Engineer: What is the target, and where does the binder sit on it?

Analyst: It is a Pseudozyma flocculosa protein annotated as related to DUF636 domain proteins, possibly just one domain of it. The binder, a nanobody, sits mainly on a loop near its N-terminus. Every structure and effect here comes from computational prediction, not measurement.

Engineer: The target sequence is: MTLHGRCLCGKVKVEVDDSKEPVTTALCHCTNCLSTSSGVASVVSILSEDSVKLSGTIKQYEDKTTSSGKALTRSFCSECGSPVSSVSPNFPGKVVLKYGLFGQDHAGKYPKPGVEIYCKNKNPWEPSIEGVKSLEGSF

The starting nanobody, numbered sequentially, is: EVQLVESGGGLVQTGDSLRLSCAASGSTSGIQYTAWFRQAPGKQRELVARVFDDGSTNYADFAKVRFTISRDTAKQTVYLQMSSLRPEDTAVYYCAVALGLFAYWGQGTQVTVSS

Predicted structure:
Amino acid sequence: MTLHGRCLCGKVKVEVDDSKEPVTTALCHCTNCLSTSSGVASVVSILSEDSVKLSGTIKQYEDKTTSSGKALTRSFCSECGSPVSSVSPNFPGKVVLKYGLFGQDHAGKYPKPGVEIYCKNKNPWEPSIEGVKSLEGSF
Amino acid sequence: EVQLVESGGGLVQTGDSLRLSCAASGSTSGIQYTAWFRQAPGKQRELVARVFDDGSTNYADFAKVRFTISRDTAKQTVYLQMSSLRPEDTAVYYCAVALGLFAYWGQGTQVTVSS
Repeated sequence: MTLHGRCLCGKVKVEVDDSKEPVTTALCHCTNCLSTSSGVASVVSILSEDSVKLSGTIKQYEDKTTSSGKALTRSFCSECGSPVSSVSPNFPGKVVLKYGLFGQDHAGKYPKPGVEIYCKNKNPWEPSIEGVKSLEGSF
Repeated sequence: EVQLVESGGGLVQTGDSLRLSCAASGSTSGIQYTAWFRQAPGKQRELVARVFDDGSTNYADFAKVRFTISRDTAKQTVYLQMSSLRPEDTAVYYCAVALGLFAYWGQGTQVTVSS
């Protein structure tokens, strides 16, 4: 049960192993996801580091603007800029994976998100997703 | 909160069949899928089978022929029908759900297959 993805240029590869734990997805509308996706949201998972393999031309940015004061490490392709993941000290041993990595080879065919978060940032023209809980912020 | 209770495990002989049950209670709205995992002594936990909200299913290679996952929505229960059991199937079997941002786990039920 391994899902394969890649960045736009193909130089970053991702493998998600969902054989060890359930994998959830969320649609996140936080302002950081708006900036990094250049869209209205990111589809993300919070996964164990052991469930994700990342390889290739990965560059990191230390984001010190977090509310906790602790830096969040954001990873992206150094060649094409595709967002890859982030690691937060608030979730030790976890990685937040950006599911745009599955856009090229899967046409965005991934599990329906279980939740939308930061919905206070949605535009009025954005539709509701049937069966998906909407949270103003996050948990 | 969601709570998961597994049942139906036990000691059986090679070739026997066994049906495991996972009863869900509490806030079950928003479950993306329910899955069975197993962990044999000294081994890492591994996916056996899962059933998605839309009713579609997915199986590990070792389980594709011998195991069937099914769901009874009215009872909020997911079953794992195991057939032609082998000693290699001896493990603690865990029910788990993908719900919102989190995974939730049951306590597990022991299956022991003797030769």

What touches what?

Analyst: The target loop runs from D18 to T25. Binder framework residues F37, R45, L47 and W105 line its first part, and binder R50 pairs with target D18. Binder Y33, A96 and A103 surround target P22, while binder Q32 hydrogen-bonds to target T25 and the K112 backbone.

Engineer: Is A103M, in CDR3, worth pursuing for binding?

Analyst: No, it is predicted to bind far worse. Binder A103 rests against target P22, and the methionine candidate cannot be placed reliably. The longer side chain probably lacks room.

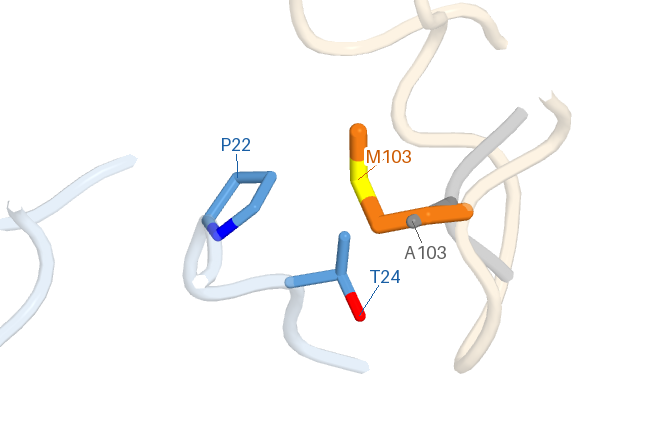
A103M by target P22 and T24, with the old side chain gray, the new one orange and target residues blue. Only one of the repeated predictions is pictured each time, with dashes for its possible hydrogen bonds; the discussion ignores those that don't recur across predictions.

Engineer: Does a candidate with A96S and F102I, both in CDR3, hold the target more tightly?

Analyst: Seemingly not; its predicted grip loosens. Binder A96 contacts target P22 and binder F102 contacts target F139, but the new arrangement is uncertain. Either added polarity beside the proline or loss of the aromatic ring could be responsible.

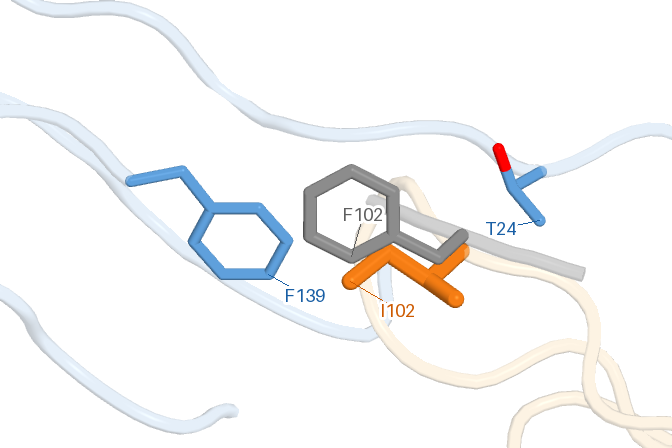
F102I with target T24 and F139.

Engineer: Suppose G30Q goes into CDR1 and R50F into CDR2. What happens to binding?

Analyst: Predicted binding drops sharply, leaving no dependable model of the complex. Binder G30 only grazes target G114, whereas R50 forms a salt bridge to target D18 that phenylalanine cannot make. That loss is a plausible cause, though the substitutions are not separated.

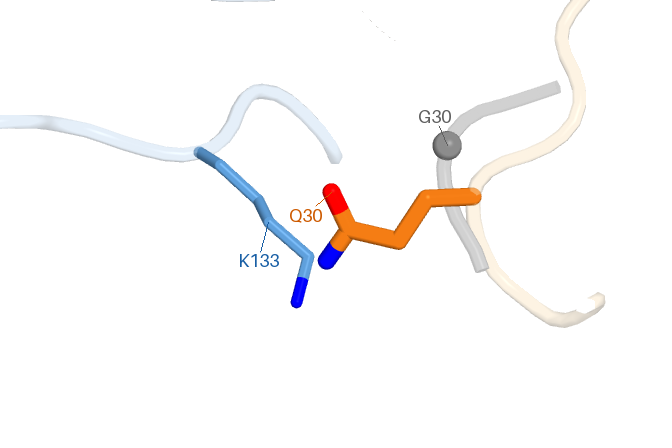
G30Q near target K133, with the variant overlaid on the earlier design's pose.

Engineer: In what direction, if any, would Y33W in CDR1 plus G100S in CDR3 move binding?

Analyst: Steeply downward, by prediction, with no settled position on the target. Binder Y33 lies against target P22 and V23 and hydrogen-bonds to the V23 backbone; G100 skims target T24, T25, G114 and V115. Both substitutions add bulk, and either might disturb the fit.

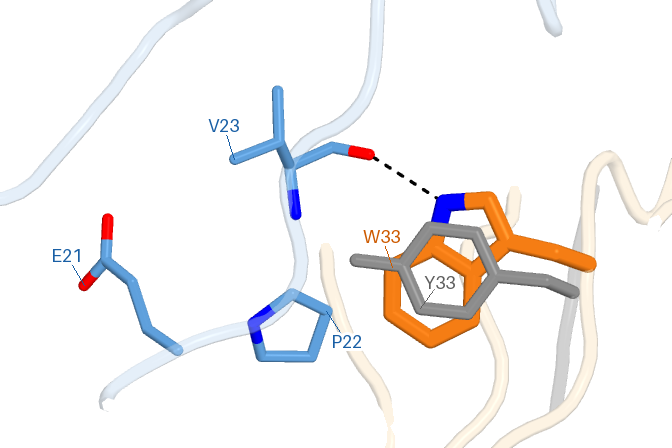
Y33W with target E21, P22 and V23.

Engineer: Is A103G worth pursuing?

Analyst: Yes, it is predicted to bind better and becomes the running best. Removing the binder's methyl group leaves only a faint contact with target P22, so added contact there is not the explanation. Given the methionine result, the position may be cramped, or glycine may let CDR3 bend more favorably.

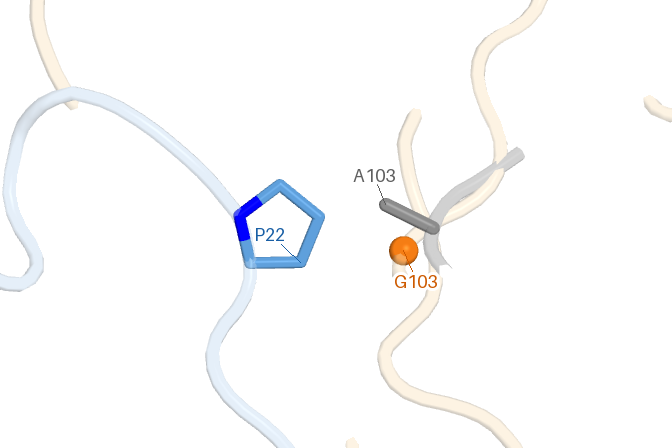
A103G beside target P22.

Engineer: Does adding G100D tighten the hold?

Analyst: Seemingly yes; predicted binding improves, and the substitution is carried forward. Binder position 100 keeps the backbone hydrogen bond to target T24 seen in the running best, while aspartate adds a salt bridge to target K133 and contact with F139. Binder F102 also gains target K94, although binder L101 loses target V115. Pairing a carboxylate with the lysine likely helps.

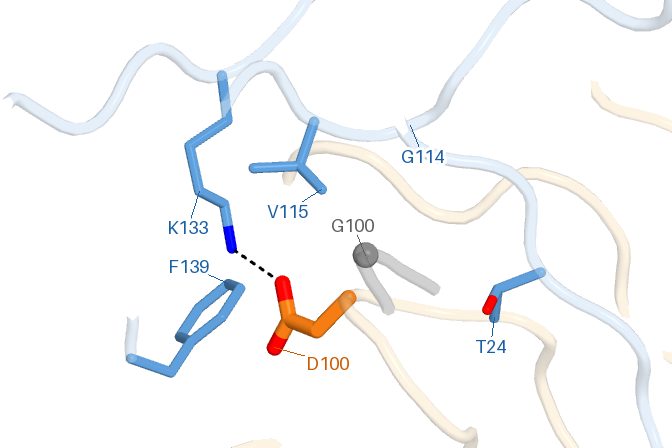
G100D among target T24, G114, V115, K133 and F139.

Engineer: What happens to binding with F102V and G103D?

Analyst: It decreases greatly in the prediction, and the binder's placement becomes unreliable. Binder F102 now leans on target I46, F91 and K94, a patch valine may be too short to cover. Aspartate also puts bulk and charge where binder G103 brushes target P22 and T24. Either could hurt.

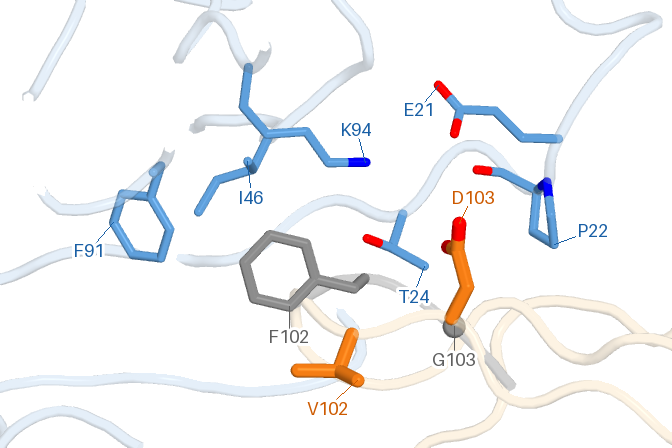
F102V and G103D with target E21, P22, T24, I46, F91 and K94.

Engineer: Which way would S29I in CDR1, together with F102L, move binding?

Analyst: Upward, as modelled, making this candidate the running best. Binder L102 keeps phenylalanine's contacts with target I46, F91 and K94, so an aromatic ring appears unnecessary. Binder I29 grazes target G131 and K133, where serine grazed only K133, and binder Q32 regains a hydrogen bond to the target K112 backbone. Neither substitution can be credited alone.

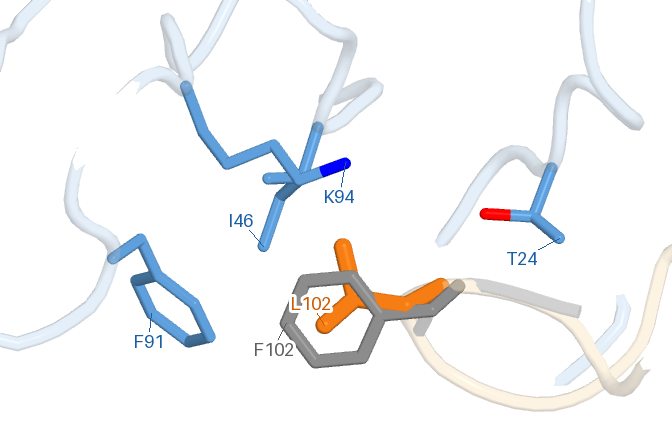
F102L with target T24, I46, F91 and K94.

Engineer: Is the I29V and Y33R candidate worth pursuing?

Analyst: No, it is expected to bind far worse, and its contacts cannot be trusted. Binder I29 is peripheral, whereas Y33 covers target P22 and bonds to the V23 backbone. That makes arginine the likelier cause, though this pair cannot establish it.

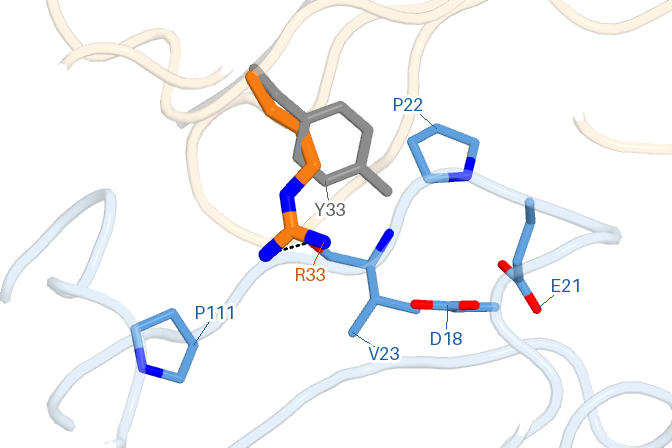
Y33R with target D18, E21, P22, V23 and P111.

Engineer: Does L101F, in CDR3, grip more tightly?

Analyst: Seemingly not; the predicted grip is much looser. Like leucine, binder F101 keeps a backbone hydrogen bond to target T24 and contacts I46 and F139, and it adds target A26 and V44. But binder L102 loses target I46, F91 and K94. The larger ring appears to gain its contacts at its neighbor's expense.

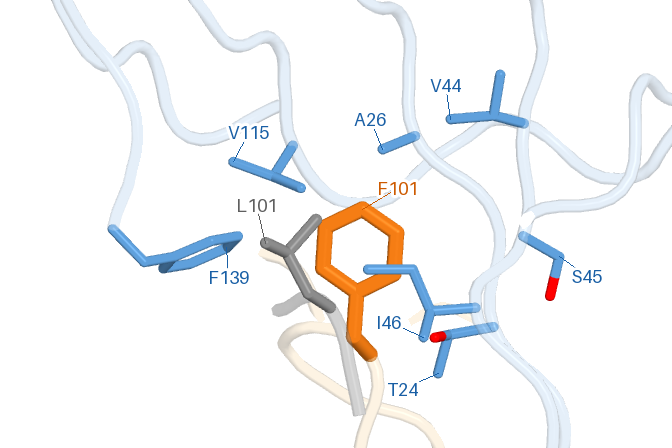
L101F with target T24, A26, V44, I46 and F139.

Engineer: Say Y33W and L101W go in together. What happens?

Analyst: Computed binding falls heavily, and no credible arrangement emerges. Binder Y33 fits against target P22, and L101 against target I46 and F139. Tryptophan may crowd either spot, consistent with phenylalanine's effect at 101, but the two effects cannot be separated.

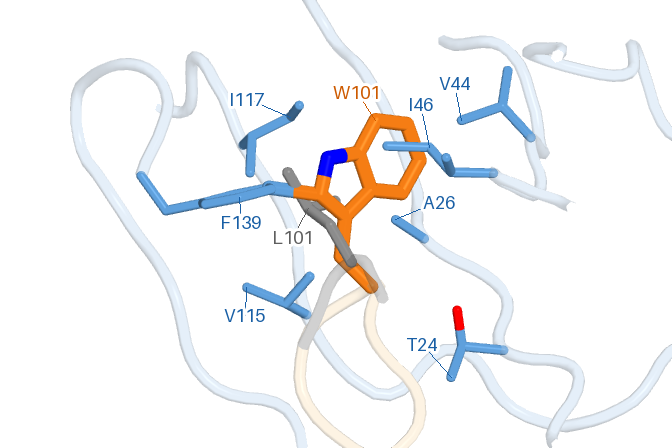
L101W with target T24, A26, V44, I46 and F139.

Engineer: Where would Y33V with A98K, in CDR3, take binding?

Analyst: Far downward in the prediction, with the binder's position unresolved. Valine lacks the ring and hydroxyl that binder Y33 offers target P22 and V23. Lysine brings a long, charged chain where binder A98 sits just within reach of target P22, V23 and T24. Both are plausible liabilities.

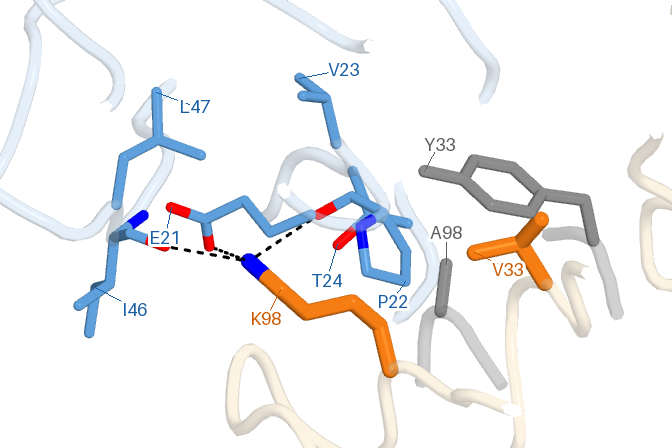
A98K and Y33V with target E21, P22, V23, T24 and I46.

Engineer: Is L101N worth pursuing?

Analyst: No, it is predicted to bind worse. Binder N101 still meets target I46 and F139, but the backbone hydrogen bond to target T24 disappears, as do binder L102's contacts with target I46, F91 and K94. A polar amide probably suits this greasy surface poorly. Alongside the phenylalanine result, this suggests that both size and hydrophobicity matter.

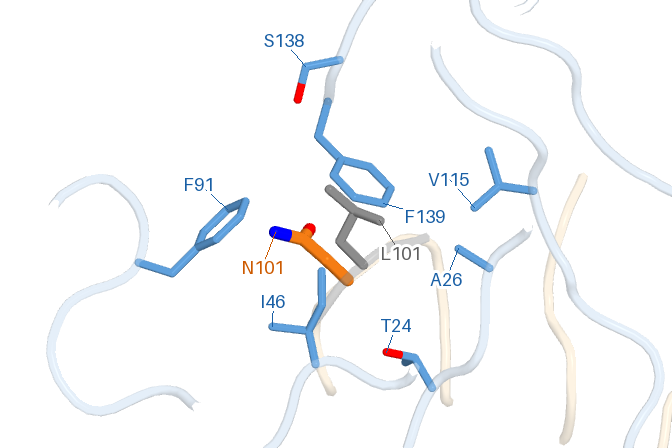
L101N with target T24, I46, F91 and F139.

Engineer: Does D100E hold on more tightly?

Analyst: Seemingly not; the modelled grip weakens. Binder E100 retains the salt bridge to target K133 and contact with F139, but loses the backbone hydrogen bond to T24. Binder L102 also leaves target F91. The extra methylene may shift the loop, so charge alone seems insufficient.

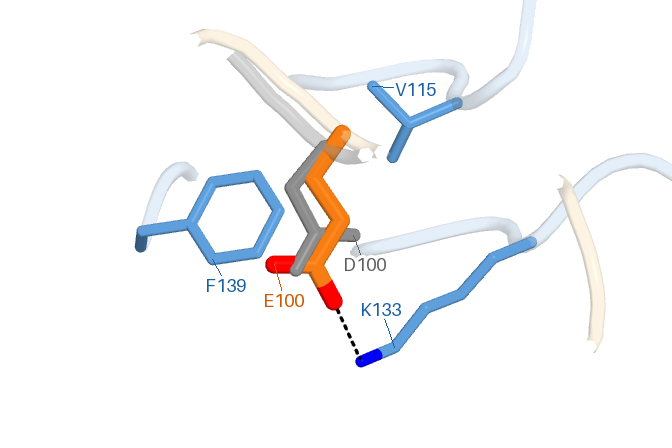
D100E with target V115, K133 and F139.

Engineer: What happens to binding if D100G restores the glycine?

Analyst: Predicted binding decreases. Binder G100 keeps the hydrogen bond to target T24 and adds a backbone-to-backbone one with G114, but gives up the K133 salt bridge and the F139 contact. Binder L102 loses target K94. This supports a real contribution from the aspartate side chain within the model.

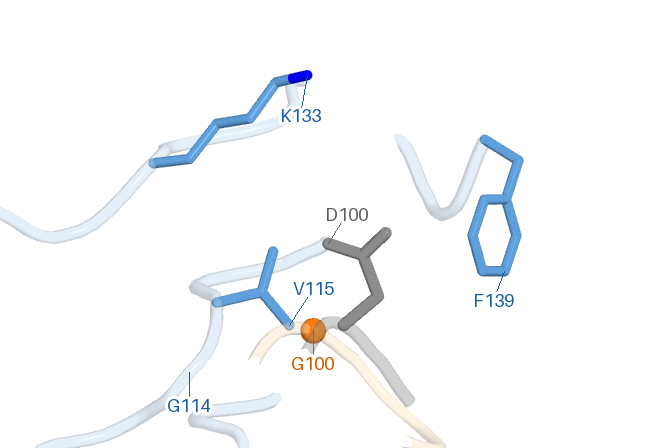
D100G with target G114, V115, K133 and F139.

Engineer: In what direction would Y33R alone move binding?

Analyst: Sharply downward, as computed, with no trustworthy placement. This isolates binder position 33: replacing tyrosine with arginine is enough for a large loss, without I29V. A flexible, charged chain probably cannot reproduce the ring's fit against target P22 together with the hydrogen bond to the V23 backbone.

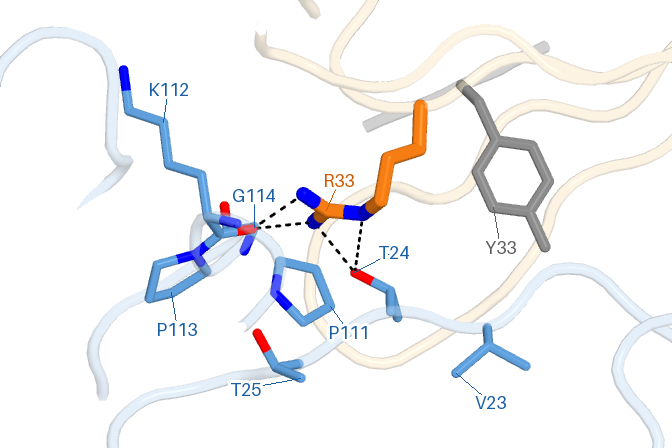
Y33R with target V23, T24, T25, P111 and K112.

Engineer: Is D100Y with L102V worth pursuing?

Analyst: No, predicted binding is far worse. Binder Y100 keeps the backbone hydrogen bond to target T24 and contacts V115, K133 and F139, but cannot form the salt bridge. Binder V102 leaves target I46, F91 and K94 and merely brushes T24. A new salt bridge between binder D53 and target K112 evidently does not compensate, and each substitution's share is unknown.

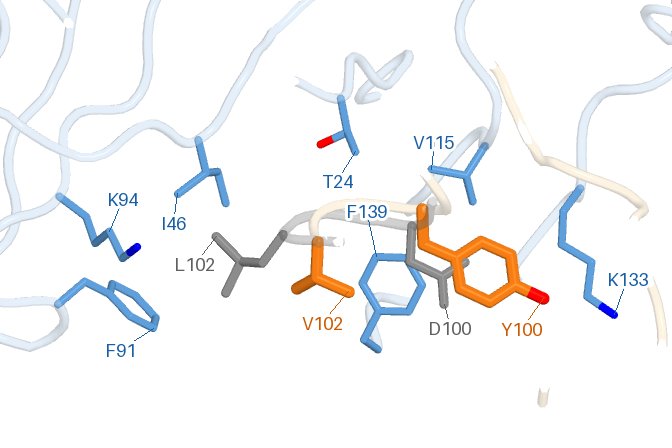
D100Y and L102V with target T24, I46, F91, K94, V115, K133 and F139.

Engineer: Which design is best overall?

Analyst: The one carrying S29I, G100D, F102L and A103G. It is predicted to bind far better than the start, with a confidently modelled interface.

Its sequence is: EVQLVESGGGLVQTGDSLRLSCAASGSTIGIQYTAWFRQAPGKQRELVARVFDDGSTNYADFAKVRFTISRDTAKQTVYLQMSSLRPEDTAVYYCAVALDLLGYWGQGTQVTVSS

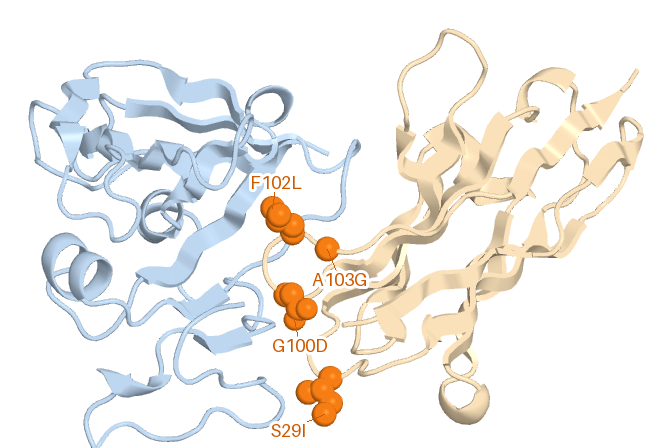
The final complex, with the target pale blue, the binder pale orange and side chains that differ from the start as orange spheres.

Engineer: What does this target want from a binder?

Analyst: The predictions favor a close fit along its D18 to T25 loop, with tyrosine at binder position 33 against target P22 and glycine at 103. In CDR3, they favor aspartate at 100, pairing with target K133 while its backbone bonds to T24. Leucine at 101 suits target I46 and F139, and leucine at 102 covers target I46, F91 and K94, though its gain is shared with the peripheral I29.

Binder R50's salt bridge to target D18 looks worth keeping. So do the contacts from binder Q32, F37, R45, L47, N58 and W105, although those positions are never varied.

The predictions argue against arginine at binder position 33, methionine at 103, glutamate or glycine at 100, and phenylalanine or asparagine at 101. Valine and isoleucine at 102 also look unfavorable, but appear only in paired substitutions. Extra contacts at one position are a poor bargain when they pull a neighbor off the target.